# An Antibody Fv on the Strand Face of Ribosomal Protein bL21

## The surface and the starting interface

The binder covers a sheet face on the target, the large ribosomal subunit protein bL21 from *Deinococcus geothermalis*. Nonpolar side chains lie across the strands, with glutamines and basic residues among them, and glycine-containing loops flank the patch. A binder here must cover greasy surface while satisfying polar groups and positive charge.

All structures and binding outcomes described here are computed, not measured.

Target sequence: MFAIIQSGGKQYRVQEGDVVRVETLKGEAGDKLELKPILVGGNDTLLGDEAARFTVNAEIVEHGLGKKIYIRKYKSGIQYRRRNGHRQPYTAIRITSIA

Starting binder, heavy chain (HC) and light chain (LC): VH: EVQLVQSGAEVKKPGESLKISCRGSGYDIEGYFMGWVRQMPGKGLEWMGIILDIADFIRYSPSFQGQVTISADKSINTAYLQWSSLKASDTAMYYCARLDFDEEYYLLKTDYWGQGTLVTVSS VL: DIQMTQSPSSLSASVGDRVTITCRASQSISNYLNWYQQKPGKTPKLLIYAASRLQSGVPSRFSGSGSGTDFTLTISSLQPEDFATYYCQQAGLSFPLSFGQGTKVEIK

Folding the sequences together gives this model.
């Protein structure tokens, strides 16, 4: 069984036990979240009022930085090209239940 | 900025196949509902179907079930509408549209439209 | 399956008139209803969502009401730029997201 949730304007596919990186949220590790699913999938697909009866429970695990974007470097050449790496901030949440 | 750019106009004959595209930019299409809408010349809007790629979810209007195939390719951020065998009655404008989920009111609302793809099917 | 029926199919009105368009769902859709405006040669524009909520940037002369099966779009004082076709749409996640057949508003 999985659910589709929205966080920070983005949709995520989640299952119980997953750790998902979402757009930054306020709070500390251990803080509880209740999310209303858009869709609940499995043997049947539940939408609308049927999906709205479910709650996706989660807790904040950590806040961190994502993938680094790399820029080409030419050290011994005619030109030197560099940009500092950039990482997107995130909040990791653990899905504790879908019920 | 969010944009939906559709493939160009098509002139086809009955029986030919066709796959038209809708490329998203400024966002990842796999995480949003994408709808397809037909508008026959001089007629109203008709909902054809919807996809949410991350959920492996596709739903067709009953009138279009079995008539078209909706798909997406996340690697090139593109959604598709496809016919295996066109009919003259498929002559229409076809729009892709991104639907935003409104958490407060628990509904879908269209926030961006593609420019449309005119498909003309004639002998 | 949810069908949406609009009335009237077309109407003519003068600038300044109050215009009312109705939309009926074949079964209850709560308040899961959107209204769109489409001008000739243009993509549709969302006016009203959730039956009665005005979309950002839409003039306040537009309003929506209703719930369940019967819905109304009202233009309190028709302006020349309101010449268009108007569509209701079922917007709930129960699908289909059916449109009404449209109401063409013509200026006298």
């Amino acid at each position: 069984m999985f659910a589709i949730i929205q966080s920070g304007g983005k949709q995520y596919r989640v299952q119980e036990g997953d750790v998902v990186r979402v757009e930054t949220l306020k709070g500390e590790a251990g803080d509880k979240l209740e999310l209303k699913p858009i869709l609940v999938g499995g043997n049947d697909t539940l939408l609308g009022d049927e999906a709205a009866r479910f709650t996706v429970n989660a807790e904040i695990v950590e806040h961190g930085l994502g993938k680094k974007i790399y820029i080409r470097k030419y050290k011994s050449g005619i030109q030197y090209r560099r940009r500092n790496g950039h990482r997107q901030p995130y909040t990791a949440i653990r899905i504790t239940s879908i019920a | 900025e969010v944009q939906l750019v559709q493939s160009g106009a098509e002139v086809k004959k009955p029986g030919e196949s066709l796959k038209i595209s809708c490329r998203g930019s400024g966002y990842d299409i796999e995480g949003y509902f994408m709808g397809w809408v037909r508008q026959m010349p001089g007629k109203g809007l008709e909902w054809m179907g919807i996809i949410l790629d991350i959920a492996d979810f596709i739903r067709y209007s009953p009138s279009f079930q079995g008539q078209v195939t909706i798909s997406a390719d996340k690697s090139i951020n593109t959604a598709y509408l496809q016919w295996s065998s066109l009919k003259a009655s498929d002559t229409a404008m076809y729009y892709c549209a991104r639907l935003d989920f409104d958490e407060e009111y628990y509904l879908l609302k269209t926030d961006y439209w593609g420019q449309g793809t005119l498909v003309t099917v004639s002998s | 399956d949810i069908q949406m029926t609009q009335s009237p199919s077309s109407l003519s009105a003068s600038v300044g008139d109050r215009v009312t368009i109705t939309c009926r769902a074949s079964q209850s859709i709560s308040n899961y209803l959107n209204w769109y405006q489409q001008k000739p040669g243009k993509t549709p524009k969302l006016l009203i969502y959730a039956a009665s909520r005005l979309q950002s940037g839409v003039p306040s002369r537009f309003s929506g009401s209703g719930s369940g099966t019967d819905f109304t779009l009202t233009i309190s004082s028709l302006q020349p730029e309101d010449f268009a076709t108007y569509y209701c749409q079922q917007a709930g996640l129960s699908f289909p997201l059916s449109f009404g057949q449209g109401t063409k508003v013509e200026i006298k």

Binder numbering runs sequentially along each chain. In the starting model, HC Leu52, Ile54, Ala55 and Phe57, all in CDR-H2, lie over the target's Ile4, Leu39, Thr45 and Leu47, while HC Asp56 forms a salt bridge with target Arg13. From CDR-H3, HC Phe101 reaches Gln6 and Ile38, and HC Tyr106 reaches the loops around Pro37 and Gly48. LC Leu93 and Phe95 cover Ile38, Leu47 and Gly48.

## CDR-H1 and the acidic tip of CDR-H2

The first candidate combines HC F33Y + D56N. Phe33 sits against target Ile38, and Asp56 holds the salt bridge with target Arg13. Relative to the best design so far, here the start, the pair is predicted to weaken association with the target greatly, so the start stays in place. The model gives no pose reliable enough to read new contacts. Tyrosine adds a polar hydroxyl near a nonpolar residue and asparagine gives up a negative charge; either may contribute, and the pair does not separate them.

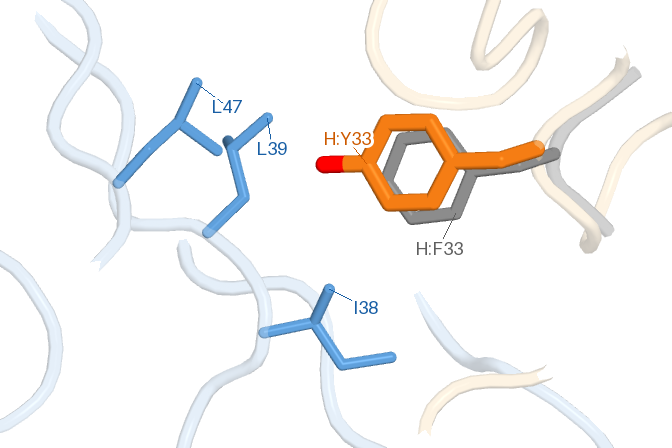
HC F33Y in close-up, with the old side chain gray, the new one orange, and target residues Ile38, Leu39 and Leu47 blue. These views use one predicted model apiece and draw its polar contacts as dashes; the discussion ignores those that don't recur across predictions.

The next candidate is HC G31N. Gly31 makes only marginal contact with target Gln11. For this variant, predicted affinity roughly matches that of the best design so far, and the start is kept. Asn31 now contacts Lys10 and hydrogen-bonds to the backbone of Gln11 through both its side chain and its own backbone, while HC Asp28 gains a salt bridge with Lys10. These added polar contacts seem to bring little net benefit.

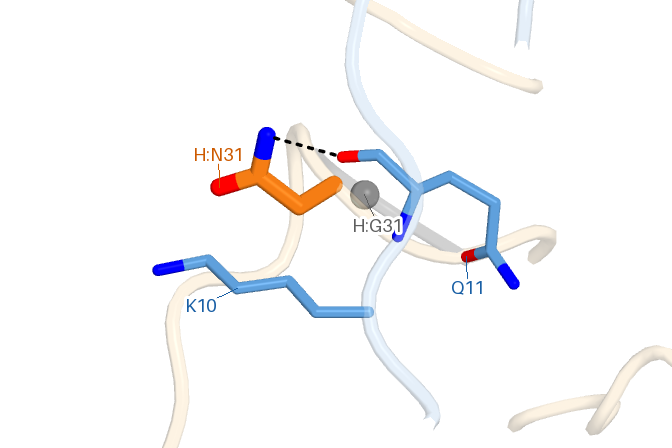
HC G31N beside target residues Lys10 and Gln11.

## CDR-H2 with CDR-L3

Two chains change together in HC R59F + LC F95W. HC Arg59 just grazes target Thr45; LC Phe95 rests on target Leu47. This candidate is predicted to bind the target less tightly than the best design so far, a plain loss, and is set aside. Trp95 keeps the Leu47 contact and HC Phe59 finds no lasting one, while HC Ile54 loses its packing on Ile4, Gln11 and Tyr12. That lost nonpolar contact may matter, though neither substitution can be singled out.

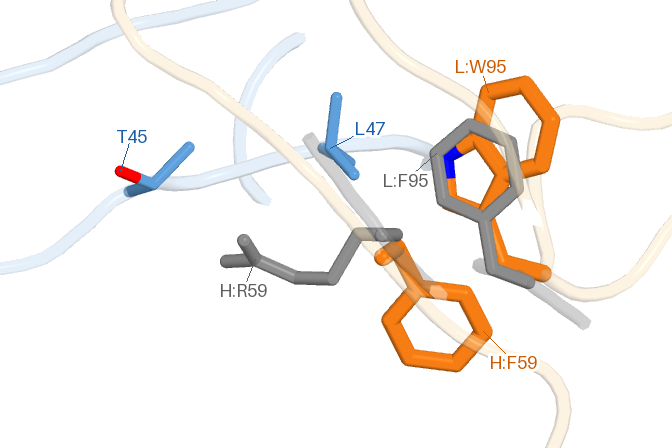
LC F95W and HC R59F, with target residues Thr45 and Leu47.

The following candidate is HC I54E + LC S94L. Ile54 packs on target Ile4, Gln11 and Tyr12, and its backbone hydrogen-bonds to Arg13; LC Ser94 has no steady target contact. The predicted outcome for engagement of the target is a large loss, and the start remains the best design. No reliable pose emerges, so the new contacts are unknown. A charged glutamate in place of a nonpolar isoleucine is a likely contributor, but LC S94L is not tested apart from it.

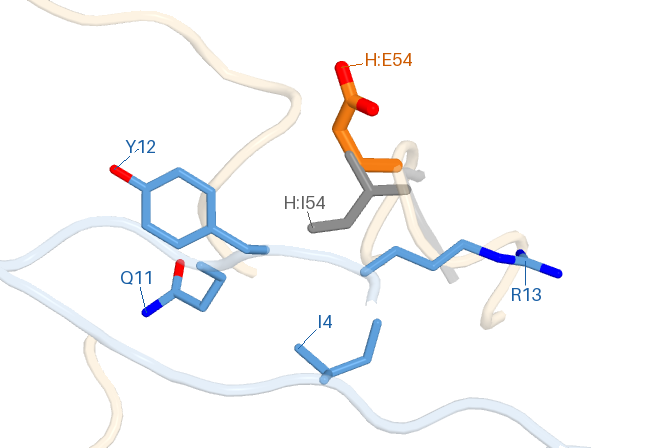
HC I54E laid onto the earlier design's pose, near target residues Ile4, Gln11, Tyr12 and Arg13.

## CDR-H1 at the glycine loop and the strand

HC Y32L follows. Tyr32 packs on target Gly9 and hydrogen-bonds to its backbone through the side chain. Computationally, the binder carrying this substitution is expected to bind about as well as the best design so far, which is retained. Leu32 has only a fleeting contact with Gln11, and HC Ile54 shifts its packing from Ile4 and Gln11 towards Arg13. The tyrosine's hydrogen bond therefore appears to be worth little in this setting.

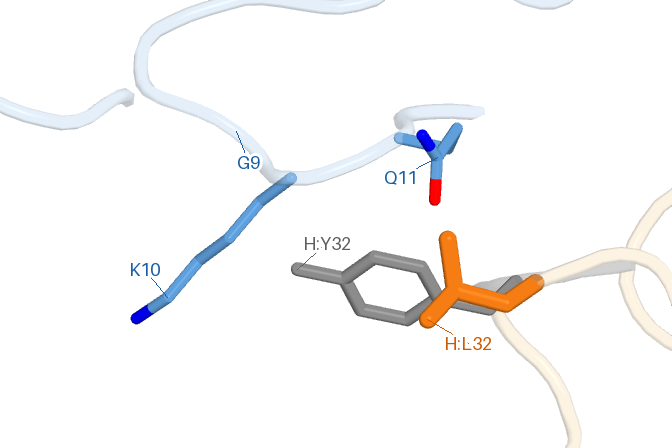
HC Y32L, with target residues Gly9, Lys10 and Gln11.

HC F33W returns to the position facing Ile38, where the starting phenylalanine packs. The model output for this candidate is much improved binding to the target, and Trp33 is carried forward in the new best design. It still packs on Ile38. Around it, HC Asp28 gains a salt bridge with Lys10, HC Leu52 reaches Gln11, and HC Ile54 trades Ile4 and Gln11 for Arg13; HC Tyr32 loses its hydrogen bond to Gly9. Tryptophan's larger aromatic surface probably suits this nonpolar patch.

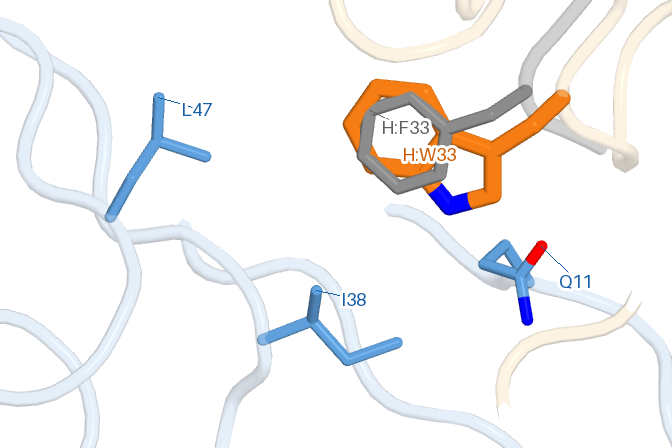
HC F33W against target residues Gln11, Ile38 and Leu47.

## CDR-H3 between strand and loops

The next candidate carries HC E103L + Y106R. Glu103 packs on target Gln6. Tyr106 packs on Lys36, Gly48 and Ala52, and its side chain hydrogen-bonds to the backbone of Pro37 and Gly48. Relative to the best design so far, the pair is predicted to strengthen association with the target, a plain gain, and both substitutions are carried forward. Leu103 still packs on Gln6. Arg106 keeps both hydrogen bonds but not the tyrosine's packing. These contacts do not explain the gain, nor does the pair show which substitution supplies it.

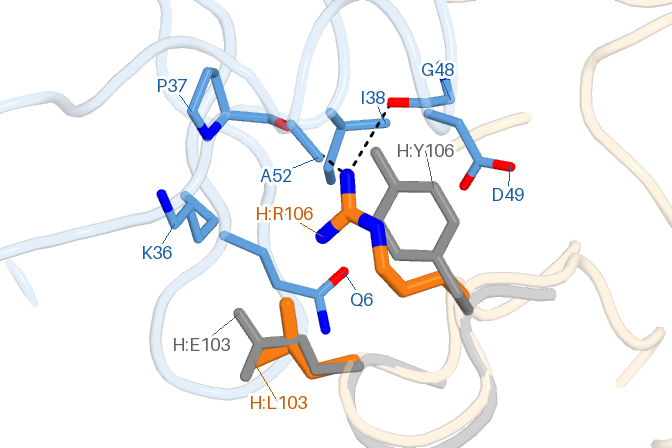
HC Y106R and E103L, with target residues Gln6, Lys36, Pro37, Ile38, Gly48, Asp49 and Ala52.

## The nonpolar centre, CDR-H2 to CDR-H3

HC L52F + F101H alters two residues over the strands. Leu52 packs on target Ile4 and Gln11; Phe101 packs on Gln6 and Ile38 and forms a backbone hydrogen bond to Gln6. For this variant, affinity is predicted to fall far below that of the best design so far, which stands. Phe52 spreads over Ile4, Ile38 and Leu39, but His101 keeps only Ile38, and the contacts of HC Asp28 with Lys10, Gly31 with Gln11 and Tyr32 with Gly9 disappear. Histidine's greater polarity may suit this site poorly, though the larger Phe52 could equally be at fault.

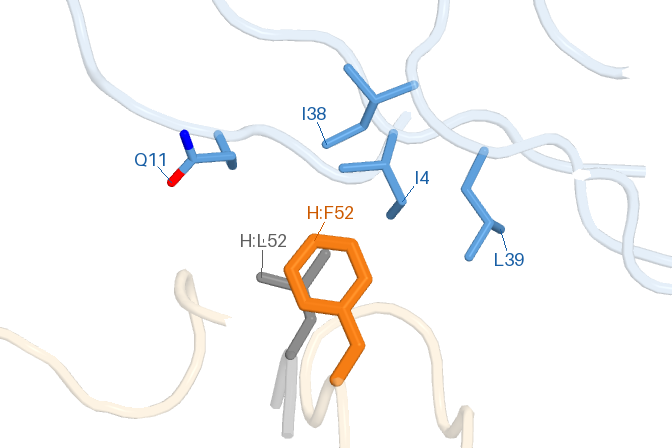
HC L52F near target residues Ile4, Gln11, Ile38 and Leu39.

## The periphery of the heavy-chain loops

HC G31N + I58T comes next. In the current best design, Gly31 shares a backbone-to-backbone hydrogen bond with target Gln11, and Ile58 has no steady contact. The candidate is predicted to bind about as tightly as the best design so far, which is unchanged. Asn31 adds packing on Lys10 and a side-chain hydrogen bond to the Gln11 backbone, but the salt bridge from HC Asp28 to Lys10 is lost. Thr58 remains without contact. Gained and lost polar contacts may roughly cancel.

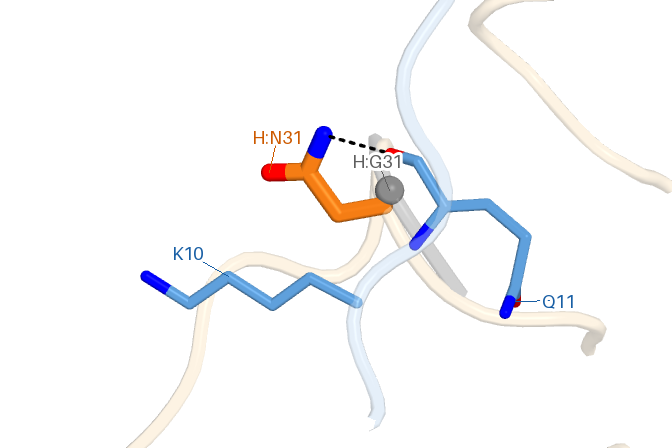
HC G31N, from the paired candidate, with target residues Lys10 and Gln11.

HC I58T is then taken alone, at a residue that does not steadily touch the target. Its predicted outcome for engagement is no appreciable change, and the best design stays the same. Thr58 also makes no steady contact, which fits the neutral result.

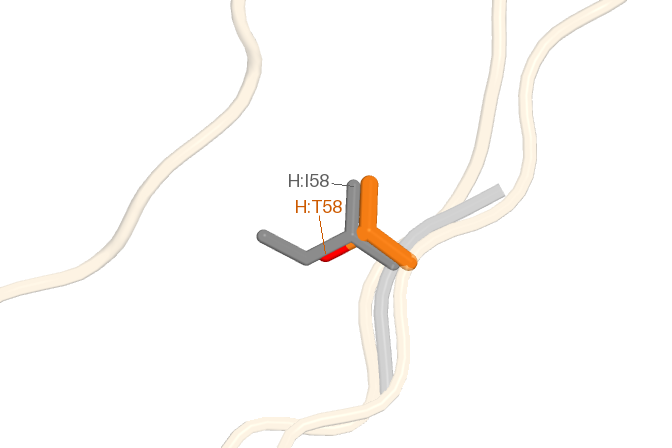
HC I58T, with no target residue close enough to be drawn.

HC G31N is likewise taken alone, starting from Gly31's backbone hydrogen bond with target Gln11. Computationally, this binder compares evenly with the best design so far, which is kept. Asn31 repeats its contacts with Lys10 and Gln11, and the Asp28 salt bridge is again absent. The same offset between polar contacts may apply.

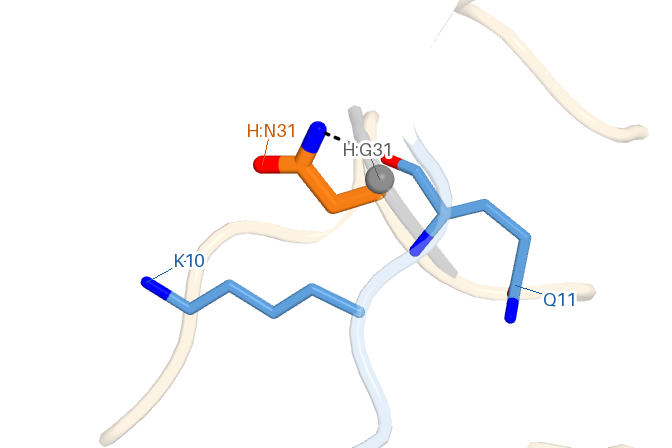
HC G31N as a single substitution, with target residues Lys10 and Gln11.

HC T110E lies in CDR-H3, where Thr110 has no steady target contact. The model output is essentially unaltered binding to the target, so the threonine stays. Glu110 makes no steady contact either, so its added charge probably has little to act on.

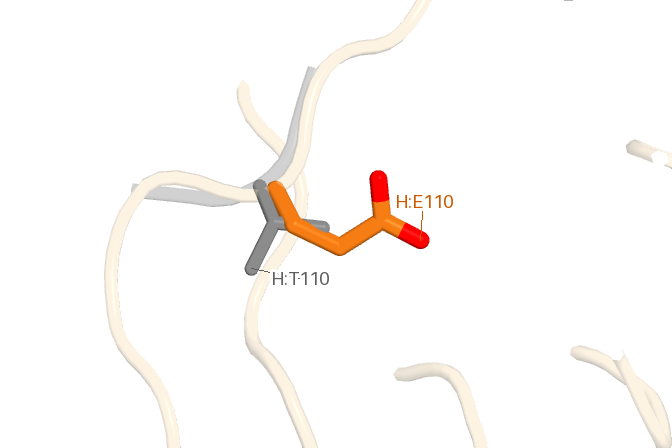
HC T110E, with no target residue close enough to be drawn.

HC G31N + T110E joins two positions already described: Gly31, bonded to target Gln11 through its backbone, and Thr110, out of contact. Relative to the best design so far, the pair is not predicted to alter association with the target noticeably, and neither substitution is adopted. Asn31 gains its usual contacts as Asp28 loses Lys10, and Glu110 still touches nothing steadily. The two appear as neutral together as apart.

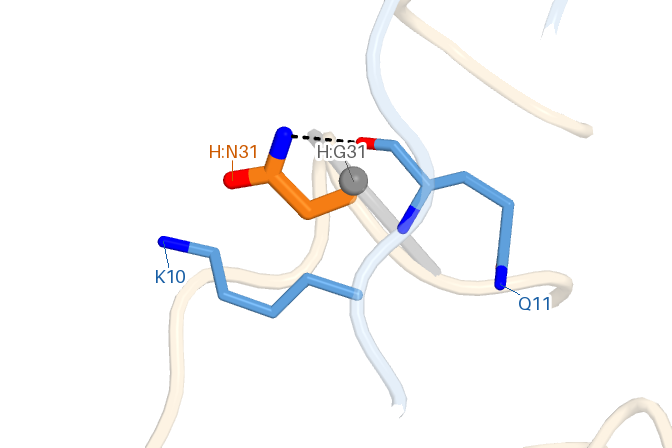
HC G31N, from the pair with T110E, beside target residues Lys10 and Gln11.

## CDR-H2 over Ile4 and Arg13

HC I54F + L103E touches both long loops. Ile54 packs on target Tyr12 and Arg13 and hydrogen-bonds to Arg13 through its backbone; Leu103 packs on Gln6. For this variant, affinity is predicted to drop far below that of the best design so far, which is retained. Phe54 packs on Gln11 and Tyr12 but loses the Arg13 bond, whereas Glu103 gains a hydrogen bond to Gln6. The contacts of HC Asp28, Gly31 and Tyr32 with the Lys10 region also vanish. The bulkier Phe54 may disturb the fit, but the pair leaves this unproven.

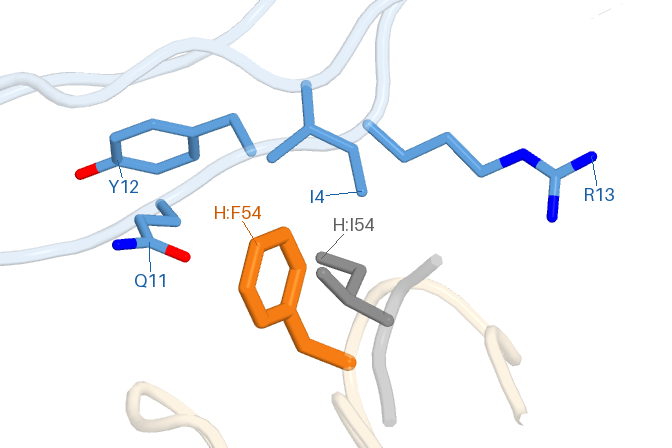
HC I54F with target residues Ile4, Gln11, Tyr12 and Arg13.

HC A55I concerns a small residue packed on target Ile4. This candidate is predicted to bind the target much less tightly than the best design so far, so Ala55 stays. Ile55 packs on both Ile4 and Arg13, yet HC Ile54 loses its backbone hydrogen bond to Arg13 and HC Asp56 its salt bridge there. The added bulk probably costs more in neighbouring polar contacts than it returns in packing.

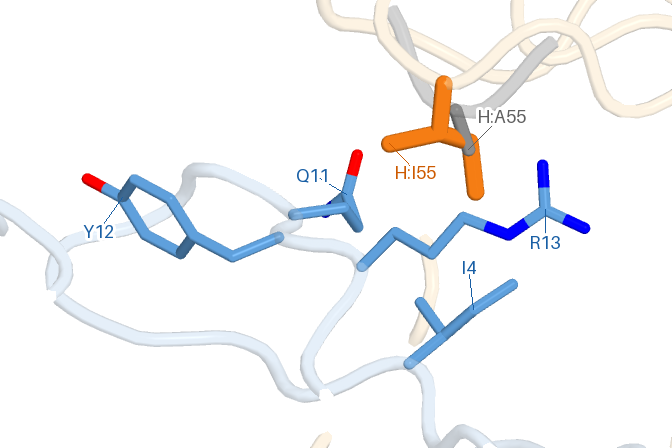
HC A55I, with the old binder laid onto the new pose, and target residues Ile4, Gln11, Tyr12 and Arg13.

## The final complex and what the surface asks for

The overall best design carries HC F33W + E103L + Y106R, and its predicted binding is far better than the start's.

Final binder, HC and LC: VH: EVQLVQSGAEVKKPGESLKISCRGSGYDIEGYWMGWVRQMPGKGLEWMGIILDIADFIRYSPSFQGQVTISADKSINTAYLQWSSLKASDTAMYYCARLDFDLEYRLLKTDYWGQGTLVTVSS VL: DIQMTQSPSSLSASVGDRVTITCRASQSISNYLNWYQQKPGKTPKLLIYAASRLQSGVPSRFSGSGSGTDFTLTISSLQPEDFATYYCQQAGLSFPLSFGQGTKVEIK

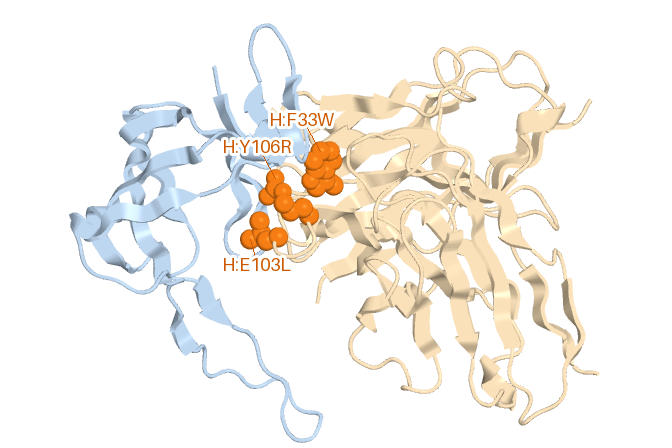
The whole final complex, with the target pale blue, the binder pale orange, and side chains that differ from the start shown as orange spheres.

The predictions favor a nonpolar centre with charged and polar contacts around it. HC Leu52, Ala55, Phe57 and Phe101 cover target Ile4, Ile38, Leu39, Thr45 and Leu47, and LC Phe95 adds to the cover on Leu47. At HC 33, tryptophan is favored over phenylalanine, although its contact with Ile38 is not among the steady ones in the final model. HC 55 should stay small, the clearest warning here because A55I is tested alone.

Keeping isoleucine at HC 54 is prudent: glutamate and phenylalanine both accompany large predicted losses, though each arrives with a partner. An acid at HC 56 suits target Arg13, and the salt bridge is missing in the poor A55I model, but D56N is never isolated. In CDR-H3, Leu103 and Arg106 are favored as a pair, with Arg106 bonding to the Pro37 and Gly48 backbone.

HC 31, 58 and 110 tolerate the substitutions tried, as does HC 32 in the starting design, so new contacts there promise little. What to avoid is extra bulk at HC 55 and, more tentatively, polar or charged replacements in the nonpolar centre.